Side-chain preferences of a minibinder against a YCII-related domain

The site on this YCII-related domain-containing protein poses a problem of mixed chemistry. Its mostly helical surface sets glutamates and arginines right beside nonpolar side chains, so a binder has to cover greasy surface without stranding charged groups away from water or a partner. Every structure and binding outcome here comes from prediction, and none has been measured.

Target sequence: MSTYCVEYVYDDRDDRRSEVRPEHREFLKGLLARDVLLASGPWVGPPSPEPAGGAAAGALLVLRGDSPEGVLAVLDQDPFRREGLVTERVVRRWDPVIGPWS

Starting binder, 92 residues: RLEKYGLTKEEILVAYFQFRAALGNGGTFDLRDFDVLFANEEEKRAAMEKIRRFVVVLGEDHYRVTPEGEAFLLEVAAILFPGGYARYLARR

A model of the two together, with the target as the first chain:
């Protein structure tokens, strides 16, 4: 069991995302209750320094799993994913050496 | 209002997400897609037994949602997610 950071990139349908957000949050709370999700939240503002061409809205999710493929398979059931609101998902294994998840 | 089903809130939400997935997949879902939500096979099978009235078994880990299961999904959506689910039905 390892820790993975998953970055969501959203499309531009902010209103649609707001409609689905209650279902998305309940799905993630379910993962949190089972210790599968450690943390989740949207990016607030662009990265610094801001990349050329700007940055789409998105989110960071931190999950436990056995592989990047397994983590993405869990997140395939996310209402945001099912609604096609997530245009890209980037997963990386992350070692939380310092902090509450070590 | 949802107490009539004899399920905890967690059990209701797991069933909701299974049935929601089914509606986007021709009325069926694969139980393996939800393995992470159960501690073991015994817990997974016990959960499916609690909702047996809402599904038809098609094969190992494959289920079809019954009309009763769709009614359950709609009721949960109306109580817990009234804006989002109502629009999902309009898109069908």
């Amino acid at each position: 069991m390892s820790t993975y950071c998953v970055e969501y990139v959203y499309d531009d349908r902010d209103d649609r995302r707001s409609e689905v957000r209650p279902e998305h949050r309940e799905f993630l709370k379910g993962l949190l209750a089972r210790d599968v999700l450690l943390a989740s939240g949207p990016w607030v503002g662009p990265p610094s320094p801001e990349p050329a061409g700007g940055a789409a809205a998105g989110a960071l999710l931190v999950l436990r799993g056995d592989s990047p493929e397994g983590v993405l398979a869990v997140l395939d059931q996310d209402p945001f994913r099912r609604e096609g609101l997530v245009t890209e998902r980037v997963v990386r294994r992350w070692d939380p050496v310092i902090g509450p998840w070590s | 209002r949802l107490e009539k089903y004899g399920l905890t809130k967690e059990e209701i939400l797991v069933a909701y997400f299974q049935f929601r997935a089914a509606l986007g997949n021709g009325g069926t879902f694969d139980l393996r897609d939800f393995d992470v939500l159960f501690a073991n096979e015994e817990e997974k099978r016990a959960a499916m037994e609690k909702i047996r009235r809402f599904v038809v078994v098609l094969g190992e880990d494959h289920y079809r949602v019954t009309p009763e299961g769709e009614a359950f999904l709609l009721e949960v959506a109306a109580i817990l997610f009234p804006g989002g689910y109502a629009r999902y039905l309009a898109r069908r």

Each mutant is made from the template, the best design so far, and compared with it. Mutations are always in the binder, and the starting design is the first template.

Changing Arg20 to Gln together with Leu37 to Tyr is expected to weaken the complex greatly. In the template, Arg20 on helix 1 forms salt bridges with target Glu23 and Glu83, while Leu37 on helix 2 makes a backbone hydrogen bond to target Arg34. The mutant has no reliable bound structure. Losing a positive charge between two acids is a plausible cause, but the tyrosine may share the blame.

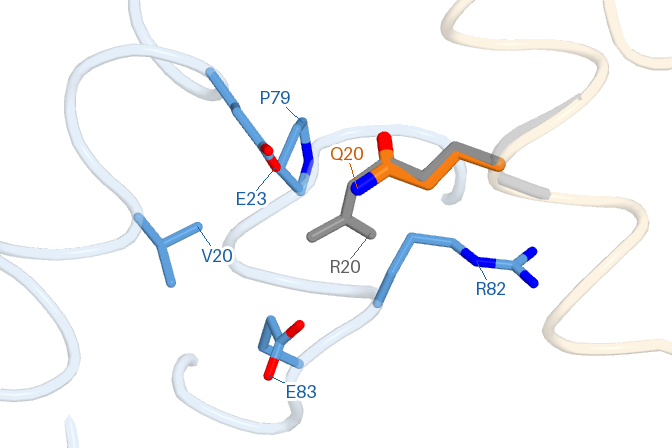
Binder Arg20 to Gln, with the old side chain gray, the new one orange, and target residues including Glu23 and Glu83 blue. Throughout, dashed lines are the polar contacts of just the one model drawn; the text counts only contacts that most of the models share.

Carrying Leu31 to Met and Phe81 to Tyr, the binder forms a far weaker predicted interaction than the template. Binder Leu31 has no consistent partner across the interface, whereas Phe81, in a loop, rests against target Pro22, Glu23 and Glu26. That makes the tyrosine the likelier culprit, although the mutant cannot be placed well enough to tell.

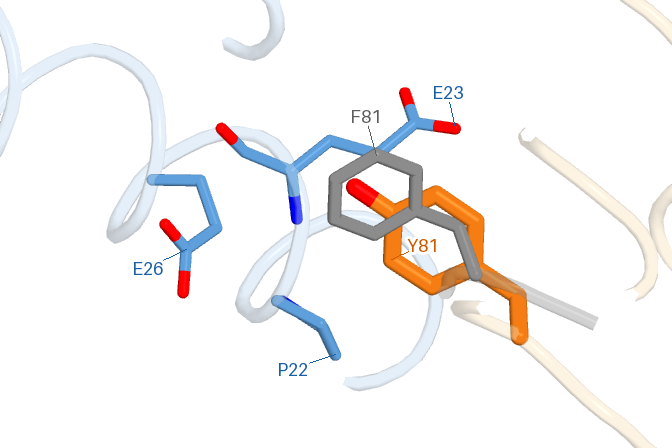
Binder Phe81 to Tyr beside target Pro22, Glu23 and Glu26.

Phe81 to Tyr alone, set against the template, is predicted to bind far worse. One added hydroxyl is therefore enough to leave the binding mode uncertain. The ring probably lies on the target's proline and the carbon stems of its glutamates, where a hydroxyl may lack room or a hydrogen-bond partner.

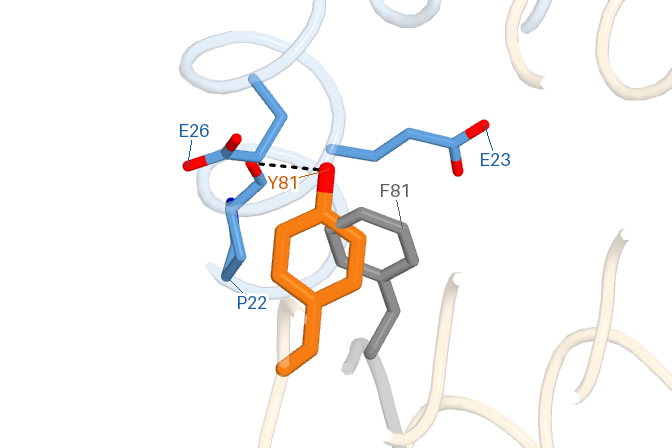
The single mutation Phe81 to Tyr, with target Pro22, Glu23 and Glu26.

With Ala21 to Trp, predicted affinity sinks far below the template's. Ala21, on helix 1, sits close enough to target Arg82 for a backbone hydrogen bond. No dependable complex emerges with tryptophan, which suggests that a bulky indole does not fit where the chains approach so closely.

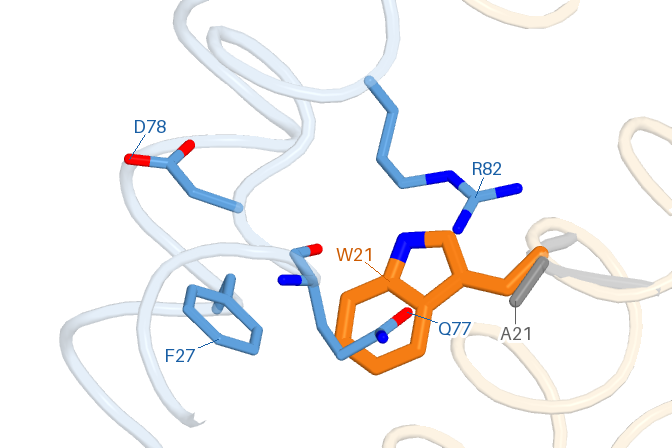
Binder Ala21 to Trp among target Phe27, Gln77, Asp78 and Arg82.

Pairing Phe17 to Leu with Leu37 to Phe is expected to weaken the complex sharply. Phe17, on helix 1, lies against target Glu26, Phe27 and Pro79, and Leu37 has its backbone bond to target Arg34. The mutant's contacts cannot be trusted, and this pair alone does not say which mutation is responsible.

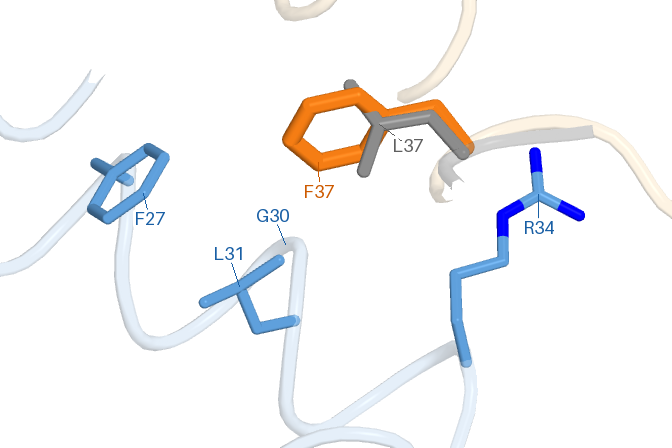
Binder Leu37 to Phe near target Phe27, Gly30, Leu31 and Arg34.

With Gly84 changed to Ser, the modelled interaction is stronger than the template's. Glycine, on helix 5, only grazes target Glu19, but serine hydrogen-bonds to target Glu23. On the same helix, Tyr88 gains a hydrogen bond to that glutamate and Arg87 settles against target Arg16. A small donor seems to suit this acidic patch and may seat the whole helix better. Ser84 joins the template.

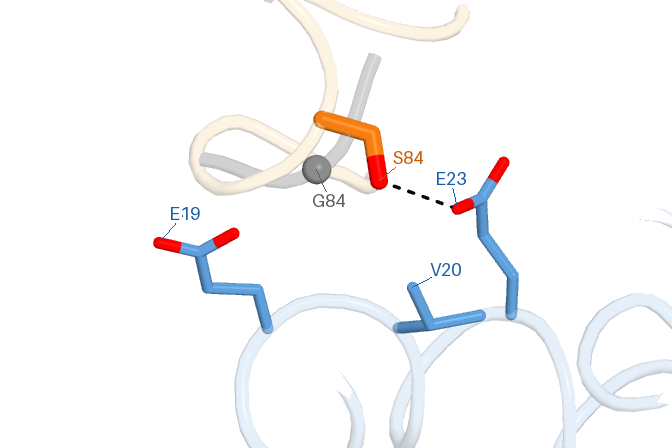
Binder Gly84 to Ser with target Glu19, Val20 and Glu23.

Compared with this new template, Ser84 to Lys is judged far worse in predicted binding. The hydroxyl that bonds to target Glu23 is gone, and no credible arrangement takes over. Lysine complements the nearby acids in charge, so its length may be the trouble at a position that accepts glycine and serine.

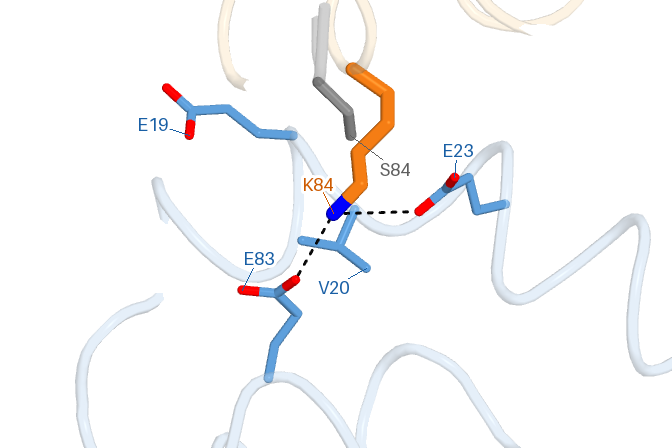
Binder Ser84 to Lys with target Glu19, Val20, Glu23 and Glu83.

The computed affinity of the single Phe17 to Leu mutant falls far below the template's, and its placement is uncertain. Leucine is still hydrophobic, but it presumably cannot match the broad, flat ring that spans target Glu26, Phe27 and Pro79. This mutation could by itself account for the earlier loss in combination with Phe37.

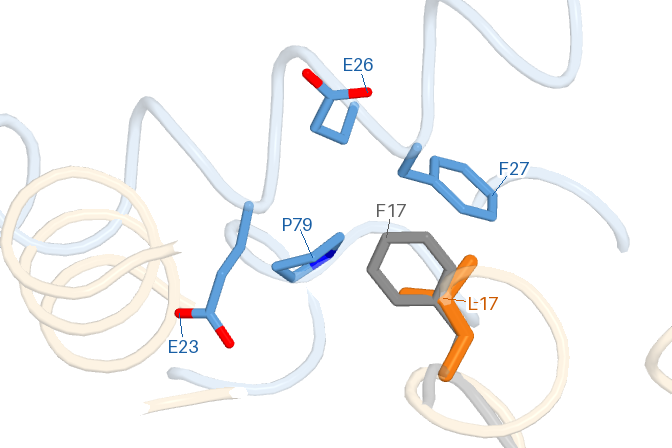
Binder Phe17 to Leu facing target Glu23, Glu26, Phe27 and Pro79.

Combining Phe17 to Val with Phe34 to Ile is expected to make the complex much weaker. The pair removes both the ring against target Phe27 and Pro79 and the helix 2 ring against target Gln77, leaving no well-defined complex. Both replacements are smaller and beta-branched, so either could cost packing or helix stability.

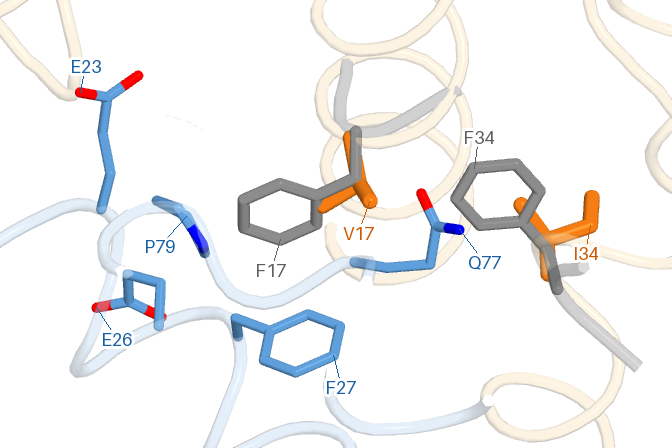
Binder Phe17 to Val and Phe34 to Ile, with target residues including Phe27, Gln77 and Pro79.

Bearing only Phe34 to Asn, the binder is predicted to interact far more weakly than the template. Phenylalanine offers a wide face to target Gln77, which a short amide probably cannot replace, and the mutant finds no settled position. A polar target residue does not necessarily call for a polar partner.

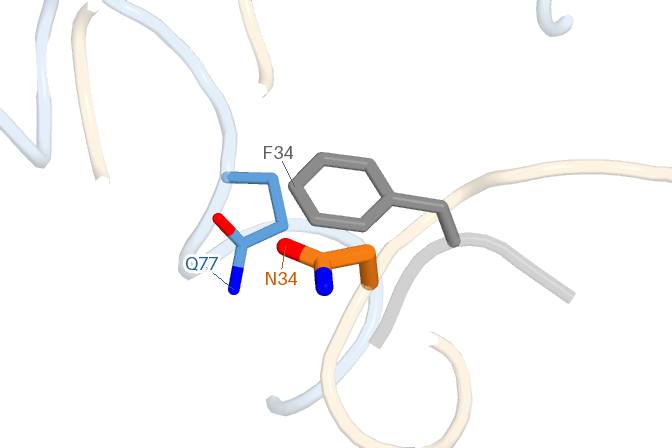
Binder Phe34 to Asn next to target Gln77.

Phe17 to Val, assessed alone against the template, gives far worse computed binding. As with leucine, the ring's contacts with target Glu26, Phe27 and Pro79 give way to an unreliable structure. The two aliphatic replacements together imply that this position needs size and shape as well as hydrophobicity.

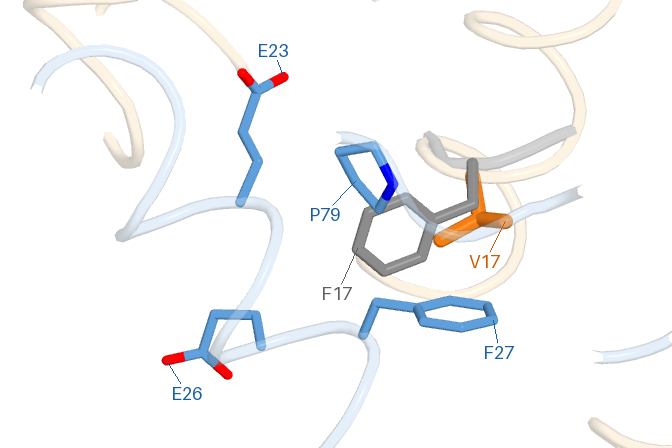
Binder Phe17 to Val facing target Glu23, Glu26, Phe27 and Pro79.

For Ala21 to Arg with Gly24 to Glu, modelled affinity drops far below the template's. Ala21 has its backbone bond to target Arg82, which Gly24, a turn further along helix 1, only brushes. The mutant docks differently, with neither new side chain holding a contact. A long cation beside the target's arginine could be unfavorable, but its effect is not isolated.

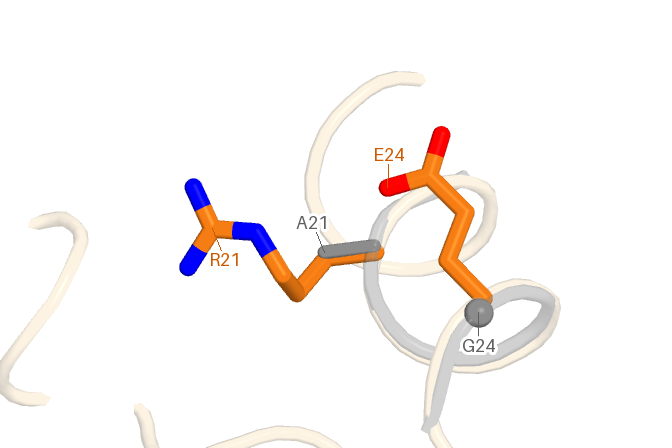
The binder mutations Ala21 to Arg and Gly24 to Glu.

Lys9 to Asp is expected to leave the strength of the complex about unchanged. Lys9, on helix 1, makes only glancing contact with target Glu26, and aspartate makes no lasting contact. Tolerance of a charge reversal suggests a peripheral position. The template keeps Lys9.

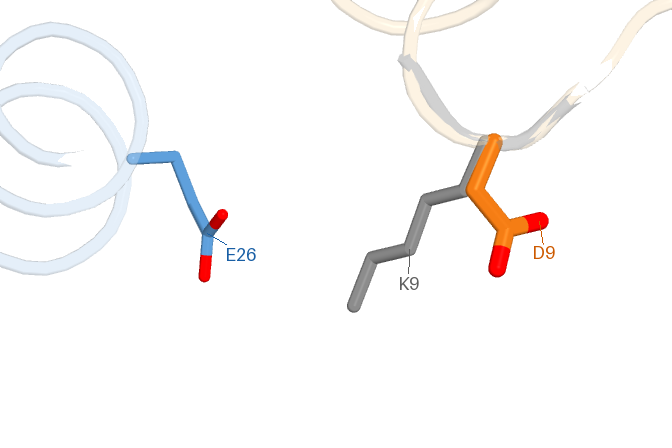
Binder Lys9 to Asp with target Glu26.

Carrying Leu37 to Asp, the binder has a much weaker computed interaction than the template. Leucine here lies against target Gly30 as well as making its backbone bond to target Arg34. The mutant cannot be positioned reliably. Burying a carboxylate on this nonpolar surface probably costs more than the nearby arginine could repay.

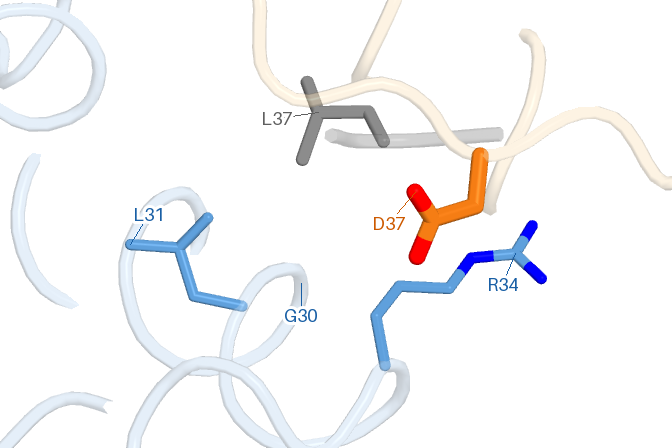
Binder Leu37 to Asp near target Gly30, Leu31 and Arg34.

Weighed against the template, Gly24 to Glu alone is predicted to bind worse. Glutamate turns a faint contact with target Arg82 into a salt bridge, and binder Arg87 gains another with target Glu83. However, the new carboxylate also comes close to that same Glu83. This repulsion, perhaps with the cost of ordering a long side chain, may outweigh the gains.

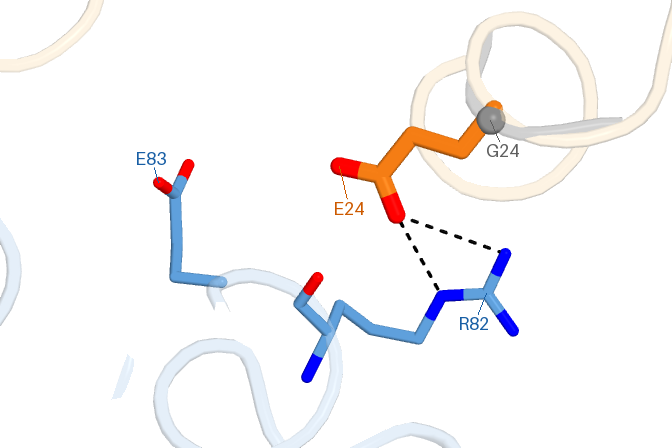
Binder Gly24 to Glu with target Arg82 and Glu83.

With Leu37 to Phe alone, predicted affinity rises above the template's. The ring keeps the contact with target Gly30 and extends to target Phe27 and Leu31, while the backbone bond to target Arg34 persists. Binder Val36 now reaches target Leu31 too. Fuller coverage of this nonpolar patch is the likely benefit, one that was hidden when Phe17 was replaced at the same time. Phe37 joins Ser84 in the template.

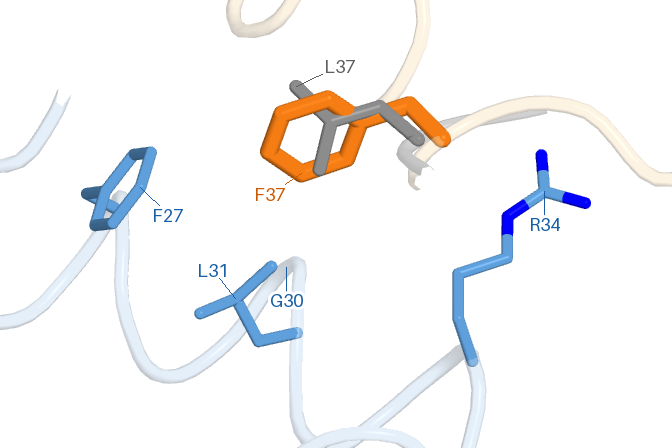
The single mutation Leu37 to Phe, with target Phe27, Gly30, Leu31 and Arg34.

Ala39 to Glu is expected to weaken the complex severely. This loop alanine just skims target Arg34, and the mutant yields no trustworthy structure. An acid near an arginine looks favorable, so the contacts do not explain the loss.

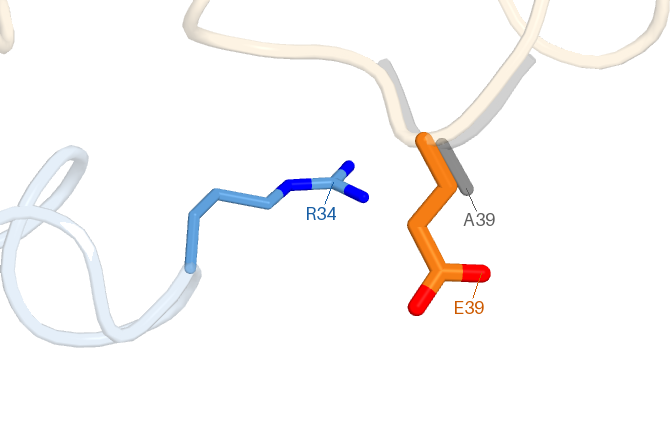
Binder Ala39 to Glu beside target Arg34.

Carrying Gly24 to Asp and Tyr88 to Leu, the binder forms a stronger predicted interaction than the template. Asp24 makes a salt bridge with target Arg82 without the close approach to target Glu83 seen with glutamate, plausibly because it is shorter. Leu88 gives up the tyrosine's hydrogen bond to target Glu23 and has no regular partner. Binder Ala21 also loses its backbone bond to target Arg82, and binder Arg20 and Asp33 lose contact with target Pro79 and Gln77, respectively. The salt bridge may drive the gain, but neither mutation is tested alone. Both are kept.

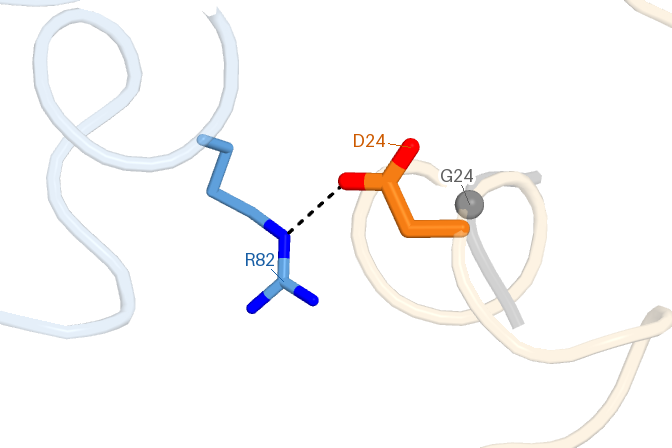
Binder Gly24 to Asp with target Arg82.

The best design overall carries Asp24, Phe37, Ser84 and Leu88. It is predicted to bind far better than the start, through a confidently modelled interface.

Final binder: RLEKYGLTKEEILVAYFQFRAALDNGGTFDLRDFDVFFANEEEKRAAMEKIRRFVVVLGEDHYRVTPEGEAFLLEVAAILFPGSYARLLARR

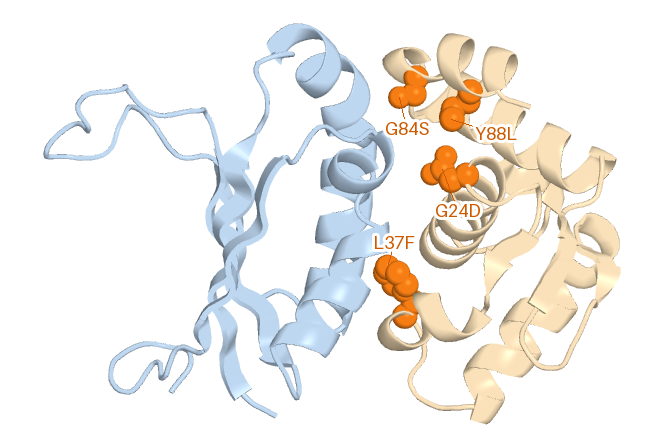
The whole final complex, with the target pale blue, the binder pale orange and the side chains that differ from the start as orange spheres.

The predictions favor an interface carried by phenylalanines: binder Phe17 on target Phe27 and Pro79, Phe34 on target Gln77, Phe37 over target Phe27, Gly30 and Leu31, and Phe81 on target Pro22 and its neighboring glutamates. Around these rings they favor polar side chains of matched reach, with Arg20 between target Glu23 and Glu83, a small donor at binder position 84, and a short acid at 24 facing target Arg82, at least alongside Leu88. Binder Glu10 and Glu43 pair with target Arg34 in the final model, though their importance is untested.

The predictions disfavor smaller side chains at binder positions 17 and 34, a hydroxyl on the ring at 81, bulk at 21 and an acid at 37. They also caution against adding a charge merely because its opposite is nearby, since lysine at 84 and glutamate at 24 or 39 all lower predicted binding.